# An antibody Fv against a pyridoxamine 5'-phosphate oxidase family protein

The starting design is an antibody Fv that sits across a patch of helices and loops on a pyridoxamine 5'-phosphate oxidase family protein from Eubacteriales Family XIII. Incertae Sedis. All structures and outcomes here come from computation, not measurement.

Target: MKEIINFLEQNKFGNLATSADGQPYVRPFEYGFKTDDGVFFYTSDDKAVYSQLQSNPKASFCATDENLTYVQLTGDVKFTDDKKYKDMMIQNSRNASKIYQSADNPQFKVFYMPHGHAMMHKHEGGYVCDENF

Starting design: VH: EVQLQESGPSLVKPSQTLSLTCSVTGDLKKLYMSSWIRKFPGNKLEYMGYIFSKGTTNYHPSLKSRISITRDTSKNQYYLQLNSVTTEDTATYYCASESEGVWGAGTTVTVSS VL: DIVLTQSPATLSVTPGDSVSLSCRASQSIKFRLHWYQQKSHESPRLLIKYVDELESGIPSRFSGSGSGTDFTLSINSVETEDFGMYFCQQTFSSPYTFGGGTKLEIK

This is the structural model for those sequences.
Amino acid sequence: MKEIINFLEQNKFGNLATSADGQPYVRPFEYGFKTDDGVFFYTSDDKAVYSQLQSNPKASFCATDENLTYVQLTGDVKFTDDKKYKDMMIQNSRNASKIYQSADNPQFKVFYMPHGHAMMHKHEGGYVCDENF
Amino acid sequence: EVQLQESGPSLVKPSQTLSLTCSVTGDLKKLYMSSWIRKFPGNKLEYMGYIFSKGTTNYHPSLKSRISITRDTSKNQYYLQLNSVTTEDTATYYCASESEGVWGAGTTVTVSS
Amino acid sequence: DIVLTQSPATLSVTPGDSVSLSCRASQSIKFRLHWYQQKSHESPRLLIKYVDELESGIPSRFSGSGSGTDFTLSINSVETEDFGMYFCQQTFSSPYTFGGGTKLEIK
Repeated sequence: MKEIINFLEQNKFGNLATSADGQPYVRPFEYGFKTDDGVFFYTSDDKAVYSQLQSNPKASFCATDENLTYVQLTGDVKFTDDKKYKDMMIQNSRNASKIYQSADNPQFKVFYMPHGHAMMHKHEGGYVCDENF
Repeated sequence: EVQLQESGPSLVKPSQTLSLTCSVTGDLKKLYMSSWIRKFPGNKLEYMGYIFSKGTTNYHPSLKSRISITRDTSKNQYYLQLNSVTTEDTATYYCASESEGVWGAGTTVTVSS
Repeated sequence: DIVLTQSPATLSVTPGDSVSLSCRASQSIKFRLHWYQQKSHESPRLLIKYVDELESGIPSRFSGSGSGTDFTLSINSVETEDFGMYFCQQTFSSPYTFGGGTKLEIK
């Protein structure tokens, strides 16, 4: 898990997959940070991804580097209003800072995967690392 | 592209309430967060607090018991109310648009008997 | 409260000199550091946001750098219009705070 998190810290921008009514959706997305409570992300309550996660709280995130190494996280998501995690997101993401200004912005929503599956695949040699968290 | 202008009394007596108005014009679509900052004699700046256009506020902890920041969206105005003022509240008061990094011209308030 | 210490308090230069102004935070503020200019009888003007992002309309001779606790505002080839006060501000945690300022004056 340490190698996977280090990769995500170096490659924060990837894609988040969701589904609603059996239809898959995907869009560019930013990895926030990891704590003992899980892996954290953010969105706005006026975005389609928010509605999709409300109706079906399952997601997968994939980030890839320039060597075609990638990490995939898959799991159930939970939203949180805890000011601690909203503050951490603002403090760890320039994009969140610029969009929302502060954690007090009512449109700003934080969600996380408390548990799930993490996989790393290195292009050369076909190396695969699988972990539960 | 957003313009802000402060208005209110230039002299307030100790123990009274200071009330200031921030009037906003220009491209109002860009305004969603406004703040109050003051500059004391000696060039010390203090961030007093902010309000989102939807009403959520945040105040400096040392002022929290006596400050109120409010808005009237129909008039495009933001208000500062500071209760129980002392001579240490003498300052130039600014309103600012956080989203645009733009400040008003400022209004000087003296607190004196 | 996060204390921002600016140095030097005063910087005397000749137009055309290149200068650096320092802002040091009492704890890490990561990237939530901004720079303002205030000339006599004017309101503060935002120069740089988030350490190094130049505000629209600000001349390219201004630049910012640093991270964590140590930040620098650089002015390449100072012009006569650049003389005045410079303040750093953090928005990492409430209460937001400003530095004490650096006065840039003609030598």

Binder residues are marked HC (heavy chain) or LC (light chain) and numbered sequentially along each chain; unmarked residues belong to the target. The LC covers the largely helical stretch from I90 to K98, where LC D52 forms a salt bridge with R94, and LC E53 with R94 and K98. The HC meets the loop from Q101 to P106, mainly through CDR-H2. Each design modifies the best one so far, called the baseline.

## CDR-L1, CDR-L3 and their HC partners

For HC Y50D with LC F31Y, predicted binding is greatly weakened relative to the baseline. HC Y50 normally hydrogen-bonds to S102 and D104, while LC F31 lies against Q91 through R94 and S97. The variant cannot be placed reliably. Aspartate may repel D104, but the effects of the two substitutions cannot be separated.

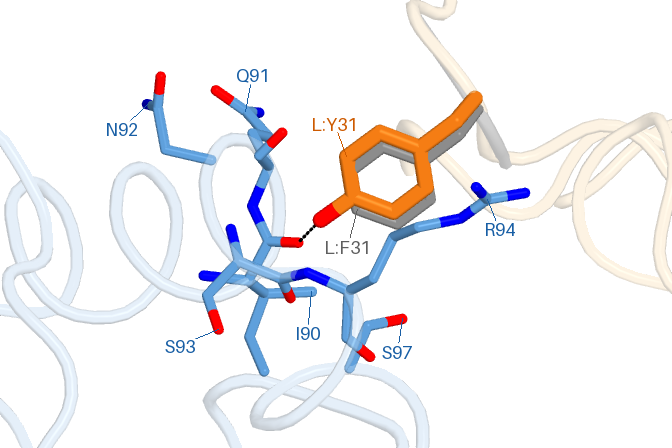
LC F31Y beside I90 through R94 and S97, with the old side chain gray, the new one orange and the target blue. In every panel, a dashed line is a polar contact in that particular model; some don't hold up in repeat predictions, and the text doesn't count them.

Against the target, the LC K30Q form is predicted to perform far worse than the baseline. The lysine hydrogen-bonds to N92, and with glutamine no dependable pose emerges. Since glutamine can also donate hydrogen bonds, lysine's charge or reach may be what matters.

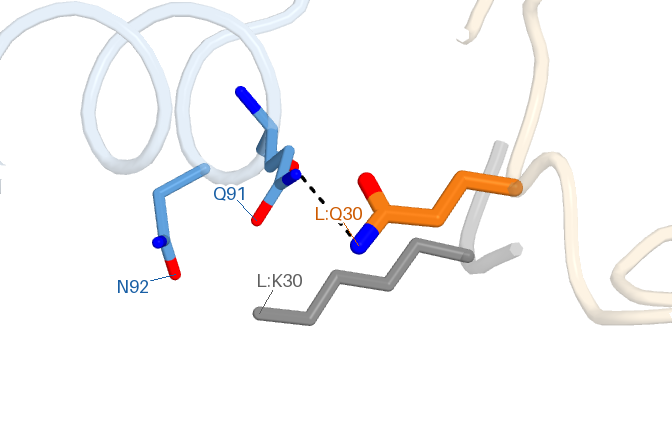
LC K30Q near Q91 and N92.

What LC F92W does to modelled binding is reduce it sharply. The baseline phenylalanine rests against Q91 and hydrogen-bonds to it through its own backbone. The larger indole may not fit this arrangement, although the variant's pose is too uncertain to tell.

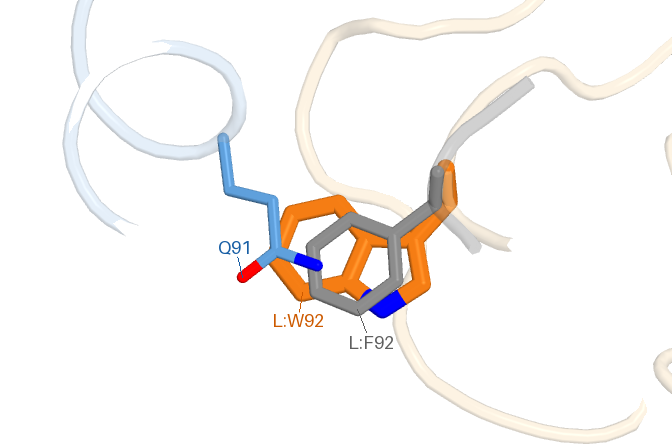
LC F92W next to Q91.

For LC F92L, the prediction is weaker binding than the baseline. Leucine still touches Q91, but the backbone hydrogen bond disappears. Taken with the tryptophan result, this suggests that a phenyl ring has the size and shape to hold the backbone in place.

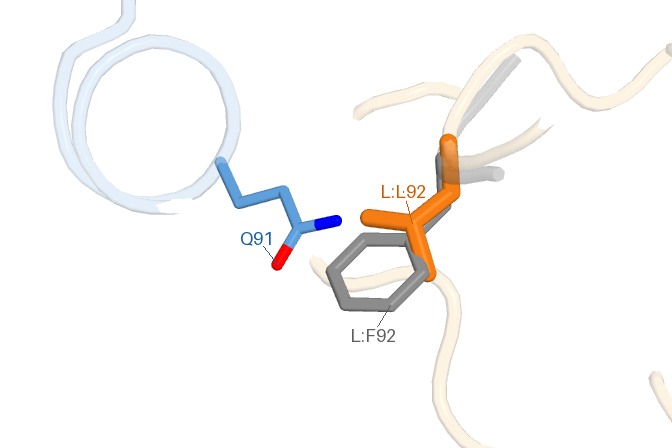
LC F92L next to Q91.

## The HC loops and the region around Q101

The form combining HC S99R and LC R32A is predicted to perform far better, and it becomes the baseline. HC S99 has no stable contact, whereas arginine reaches the backbone of I99 with a hydrogen bond and lies against Q101. LC R32A gives up packing with I90 and hydrogen bonds to S97 and the Q101 backbone. Meanwhile, LC Y50 gains a hydrogen bond to S97, and HC F52 meets S102. An arginine may serve this region better from CDR-H3, but neither substitution is tested alone.

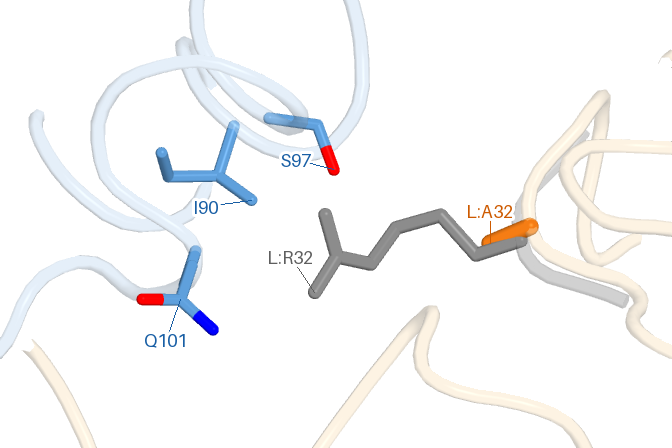
LC R32A with I90, S97 and Q101.

The expected effect of HC T56D is a large loss of binding against this new baseline. Threonine packs against D104, while aspartate only grazes D104 and P106. Repulsion between neighboring carboxylates is the likely cause.

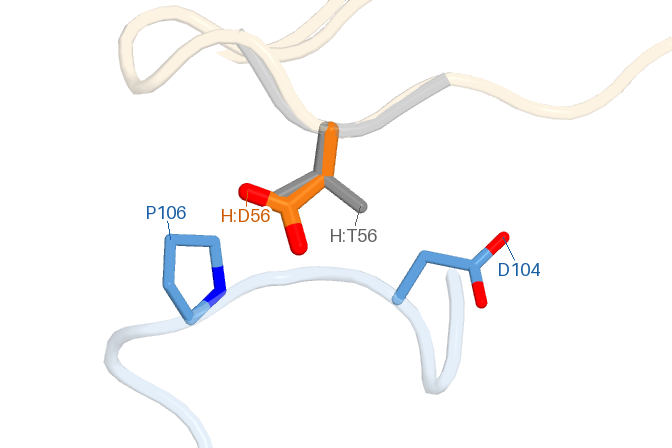
HC T56D near D104 and P106.

With HC F52Y, computed binding is weakened relative to the baseline. Phenylalanine covers S102, D104, N105 and P106. Tyrosine keeps most of that packing and adds hydrogen bonds to S102 and to the backbones of Y100 and S102, so the contacts do not explain the decline. Stripping water from the hydroxyl may cost more than these bonds return.

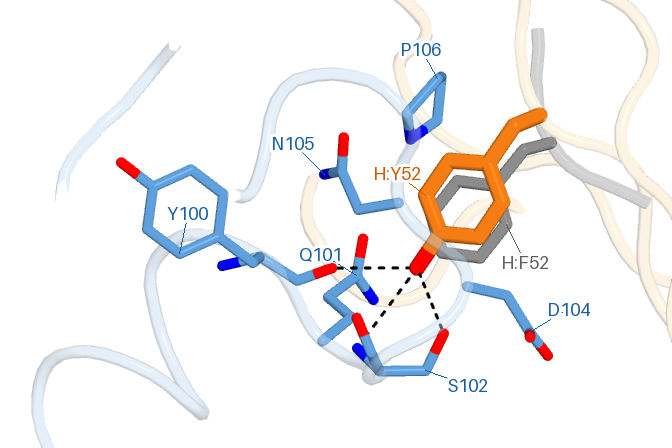
HC F52Y among Y100 through S102 and D104 through P106.

The HC Y50I and HC R99F form is modelled as far worse than the baseline. The original side chains hydrogen-bond to S102 and D104 and to the I99 backbone, respectively. Neither hydrophobic replacement can do so, which may explain why no credible pose is found, though the share of each is unknown.

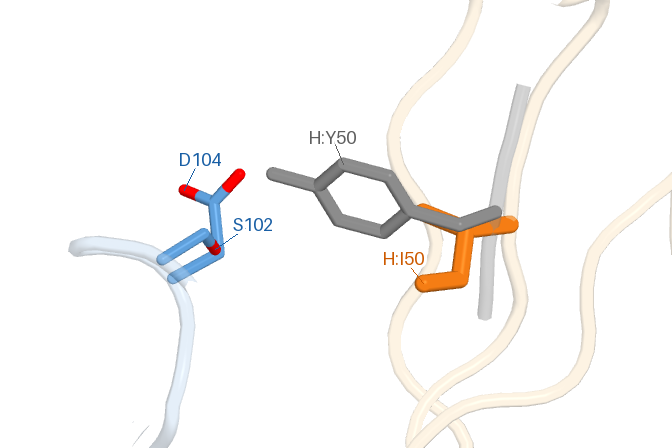
HC Y50I near S102 and D104, with the variant laid onto the earlier design's pose.

## The loops facing Q91 to K98

Pairing LC F31Y with LC F92Y is predicted to leave binding far weaker than the baseline. LC F31 lies along Q91 through R94, while LC F92 rests against Q91 and hydrogen-bonds to it through its own backbone. With both tyrosines, the pose is too uncertain to assign new contacts. The added hydroxyls may crowd these packing sites or be costly to bury, but neither substitution is tested alone.

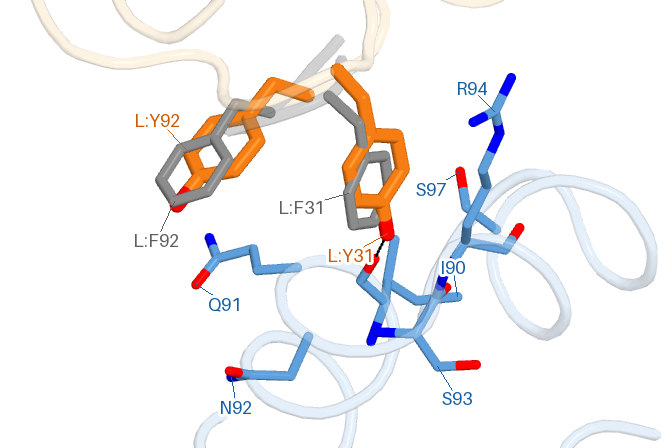
LC F31Y and LC F92Y beside I90 through R94 and S97.

What LC E53P does to predicted binding is lower it from the baseline. Glutamate pairs with the positive charges of R94 and K98, whereas proline makes no lasting contact. The backbone hydrogen bond from LC Y50 to R94 also goes, suggesting that proline disturbs CDR-L2 as well as removing its complementary charge at this position.

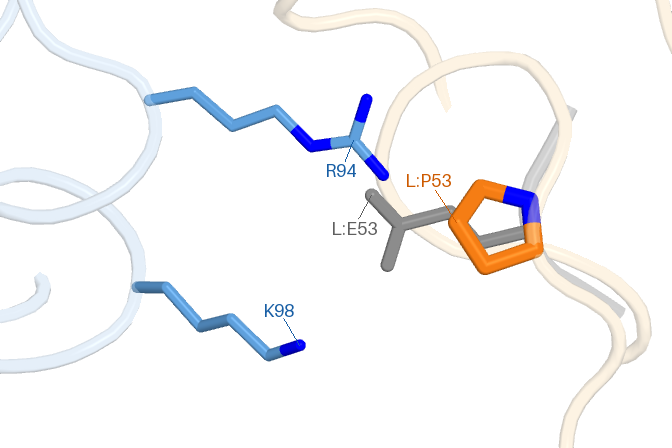
LC E53P with R94 and K98.

For HC Y32R, the prediction is improved binding, and the substitution joins the baseline. Tyrosine only brushes Q101 and Q107. Arginine packs against Q101 and hydrogen-bonds to the backbones of K98 and I99, plausibly because its long side chain brings donors within reach of their carbonyl oxygens. HC R99 also gains a hydrogen bond to the Q101 backbone.

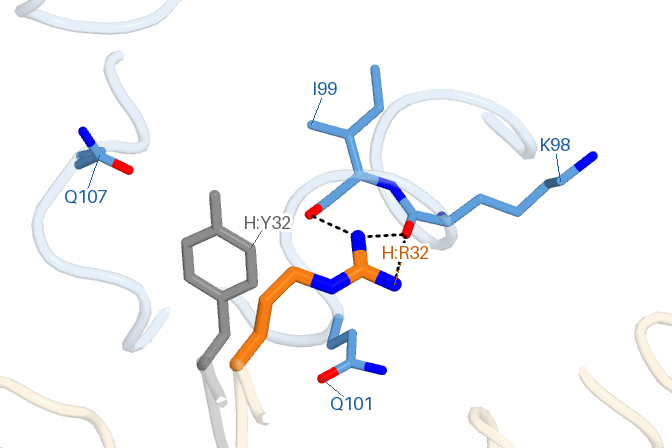
HC Y32R with K98, I99, Q101 and Q107.

Against the target, the LC F31N form is expected to fare much worse than the baseline. Phenylalanine spans Q91 through R94, but asparagine retains only R94. Although this target surface is polar, it appears to favor a broad ring over a small amide.

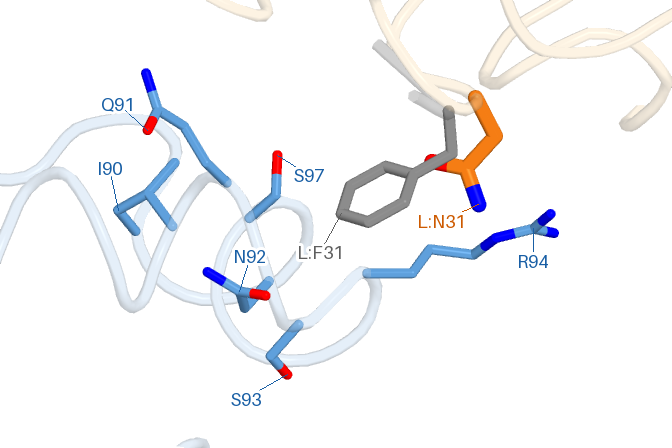
LC F31N beside I90 through R94 and S97.

## CDR-H3 and CDR-H1

The modelled effect of HC R99P is a steep drop in binding from the baseline. Here arginine lies against Q101 and hydrogen-bonds to its backbone, while proline scarcely reaches K98 and Q101. HC R32 also loses its bond to the K98 backbone, and new packing between HC F52 and Q101 does not compensate. This supports a direct role for the arginine, though proline may also reshape the loop.

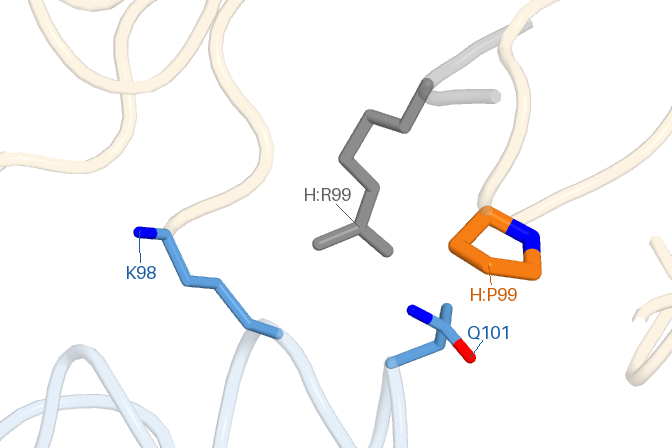
HC R99P near K98 and Q101, with the old binder laid onto the new pose.

With HC S34W, predicted binding is improved, and the baseline takes up the substitution. Neither residue makes steady contact with the target. Instead, HC L31 gains packing against P106 and Q107, while HC R32 loses its bonds to the K98 and I99 backbones. The benefit seems indirect, perhaps arising because the bulky indole repositions CDR-H1.

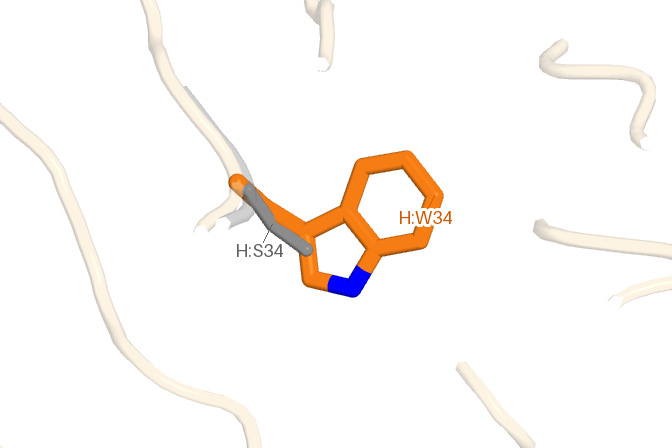
HC S34W, with no target residue close enough to be drawn.

## The LC side of the interface

The LC Y96N form is computed to perform worse than the baseline. Tyrosine makes only glancing contact with Q101 and S102, and asparagine has no stable contact. So small a change hardly explains the result; the ring may help support neighboring binder loops.

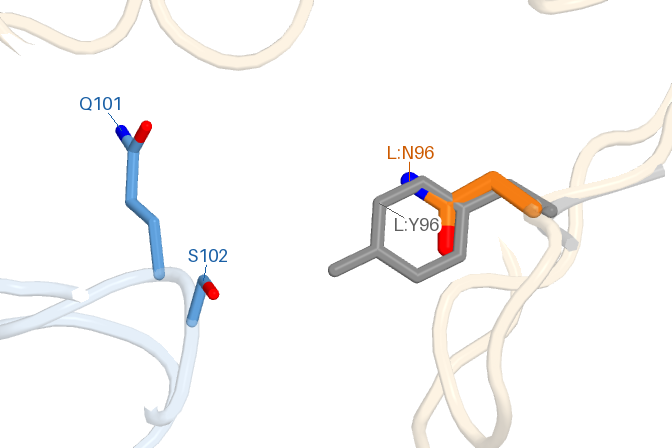
LC Y96N near Q101 and S102.

What LC K30L does to expected binding is reduce it relative to the baseline. The hydrogen bond to N92 gives way to faint contact with Q91 and N92. Both leucine and the earlier glutamine remove a long, charged donor, but the contacts do not show why glutamine costs more against its own baseline.

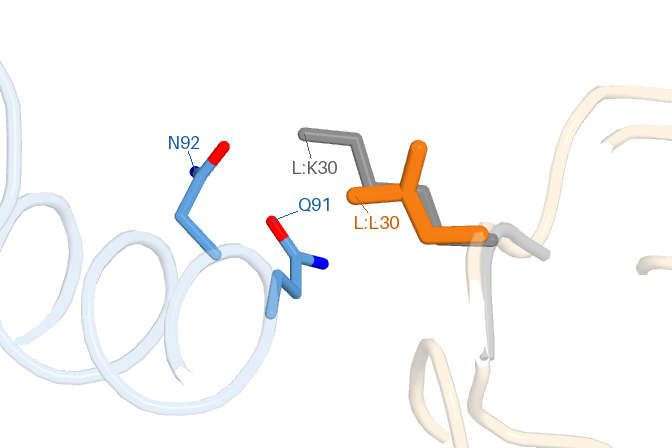
LC K30L near Q91 and N92.

For LC F31W with LC Y50N, the prediction is weaker binding than the baseline. Tryptophan keeps S93 and R94 and reaches S97, but leaves Q91 and N92. Asparagine preserves the backbone hydrogen bond to R94 and packing with K98, yet loses tyrosine's packing and hydrogen bonds at S97. LC K30 gains a bond to the Q91 backbone, evidently too little to offset the losses. Either substitution, or both, could be responsible.

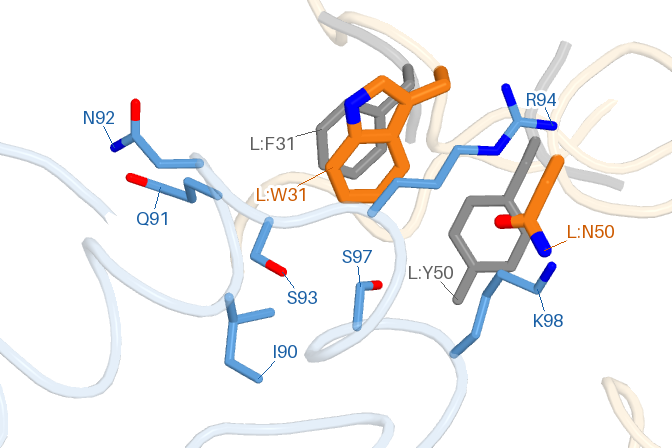
LC F31W and LC Y50N with I90 through R94, S97 and K98.

## The interface as a whole

The best design carries HC Y32R, HC S34W, HC S99R and LC R32A. Its interface is modelled with confidence, and it is predicted to bind far better than the starting design.

Final design: VH: EVQLQESGPSLVKPSQTLSLTCSVTGDLKKLRMWSWIRKFPGNKLEYMGYIFSKGTTNYHPSLKSRISITRDTSKNQYYLQLNSVTTEDTATYYCASEREGVWGAGTTVTVSS VL: DIVLTQSPATLSVTPGDSVSLSCRASQSIKFALHWYQQKSHESPRLLIKYVDELESGIPSRFSGSGSGTDFTLSINSVETEDFGMYFCQQTFSSPYTFGGGTKLEIK

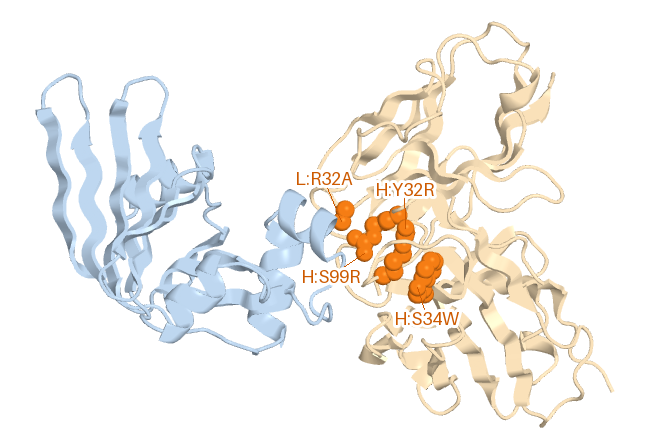
The final complex, with the target pale blue, the binder pale orange and side chains that differ from the start as orange spheres.

Along Q91 to K98, the predictions favor lysine at LC 30, phenylalanines at LC 31 and LC 92, and glutamate at LC 53 facing R94 and K98. LC Y50 and LC D52 also bond to this stretch, although neither is varied alone. Along Q101 to Q107, they favor arginine at HC 99 as a donor to the target backbone, introduced together with alanine at LC 32, as well as phenylalanine at HC 52 and threonine at HC 56. HC Y50 supplies hydrogen bonds to S102 and D104. Arginine at HC 32, tryptophan at HC 34 and tyrosine at LC 96 are preferred despite having little direct contact in the final model.

The predictions argue against acidic residues facing D104, proline in place of charged contact residues, and resizing the packing phenylalanines, even when the replacement offers new hydrogen bonds.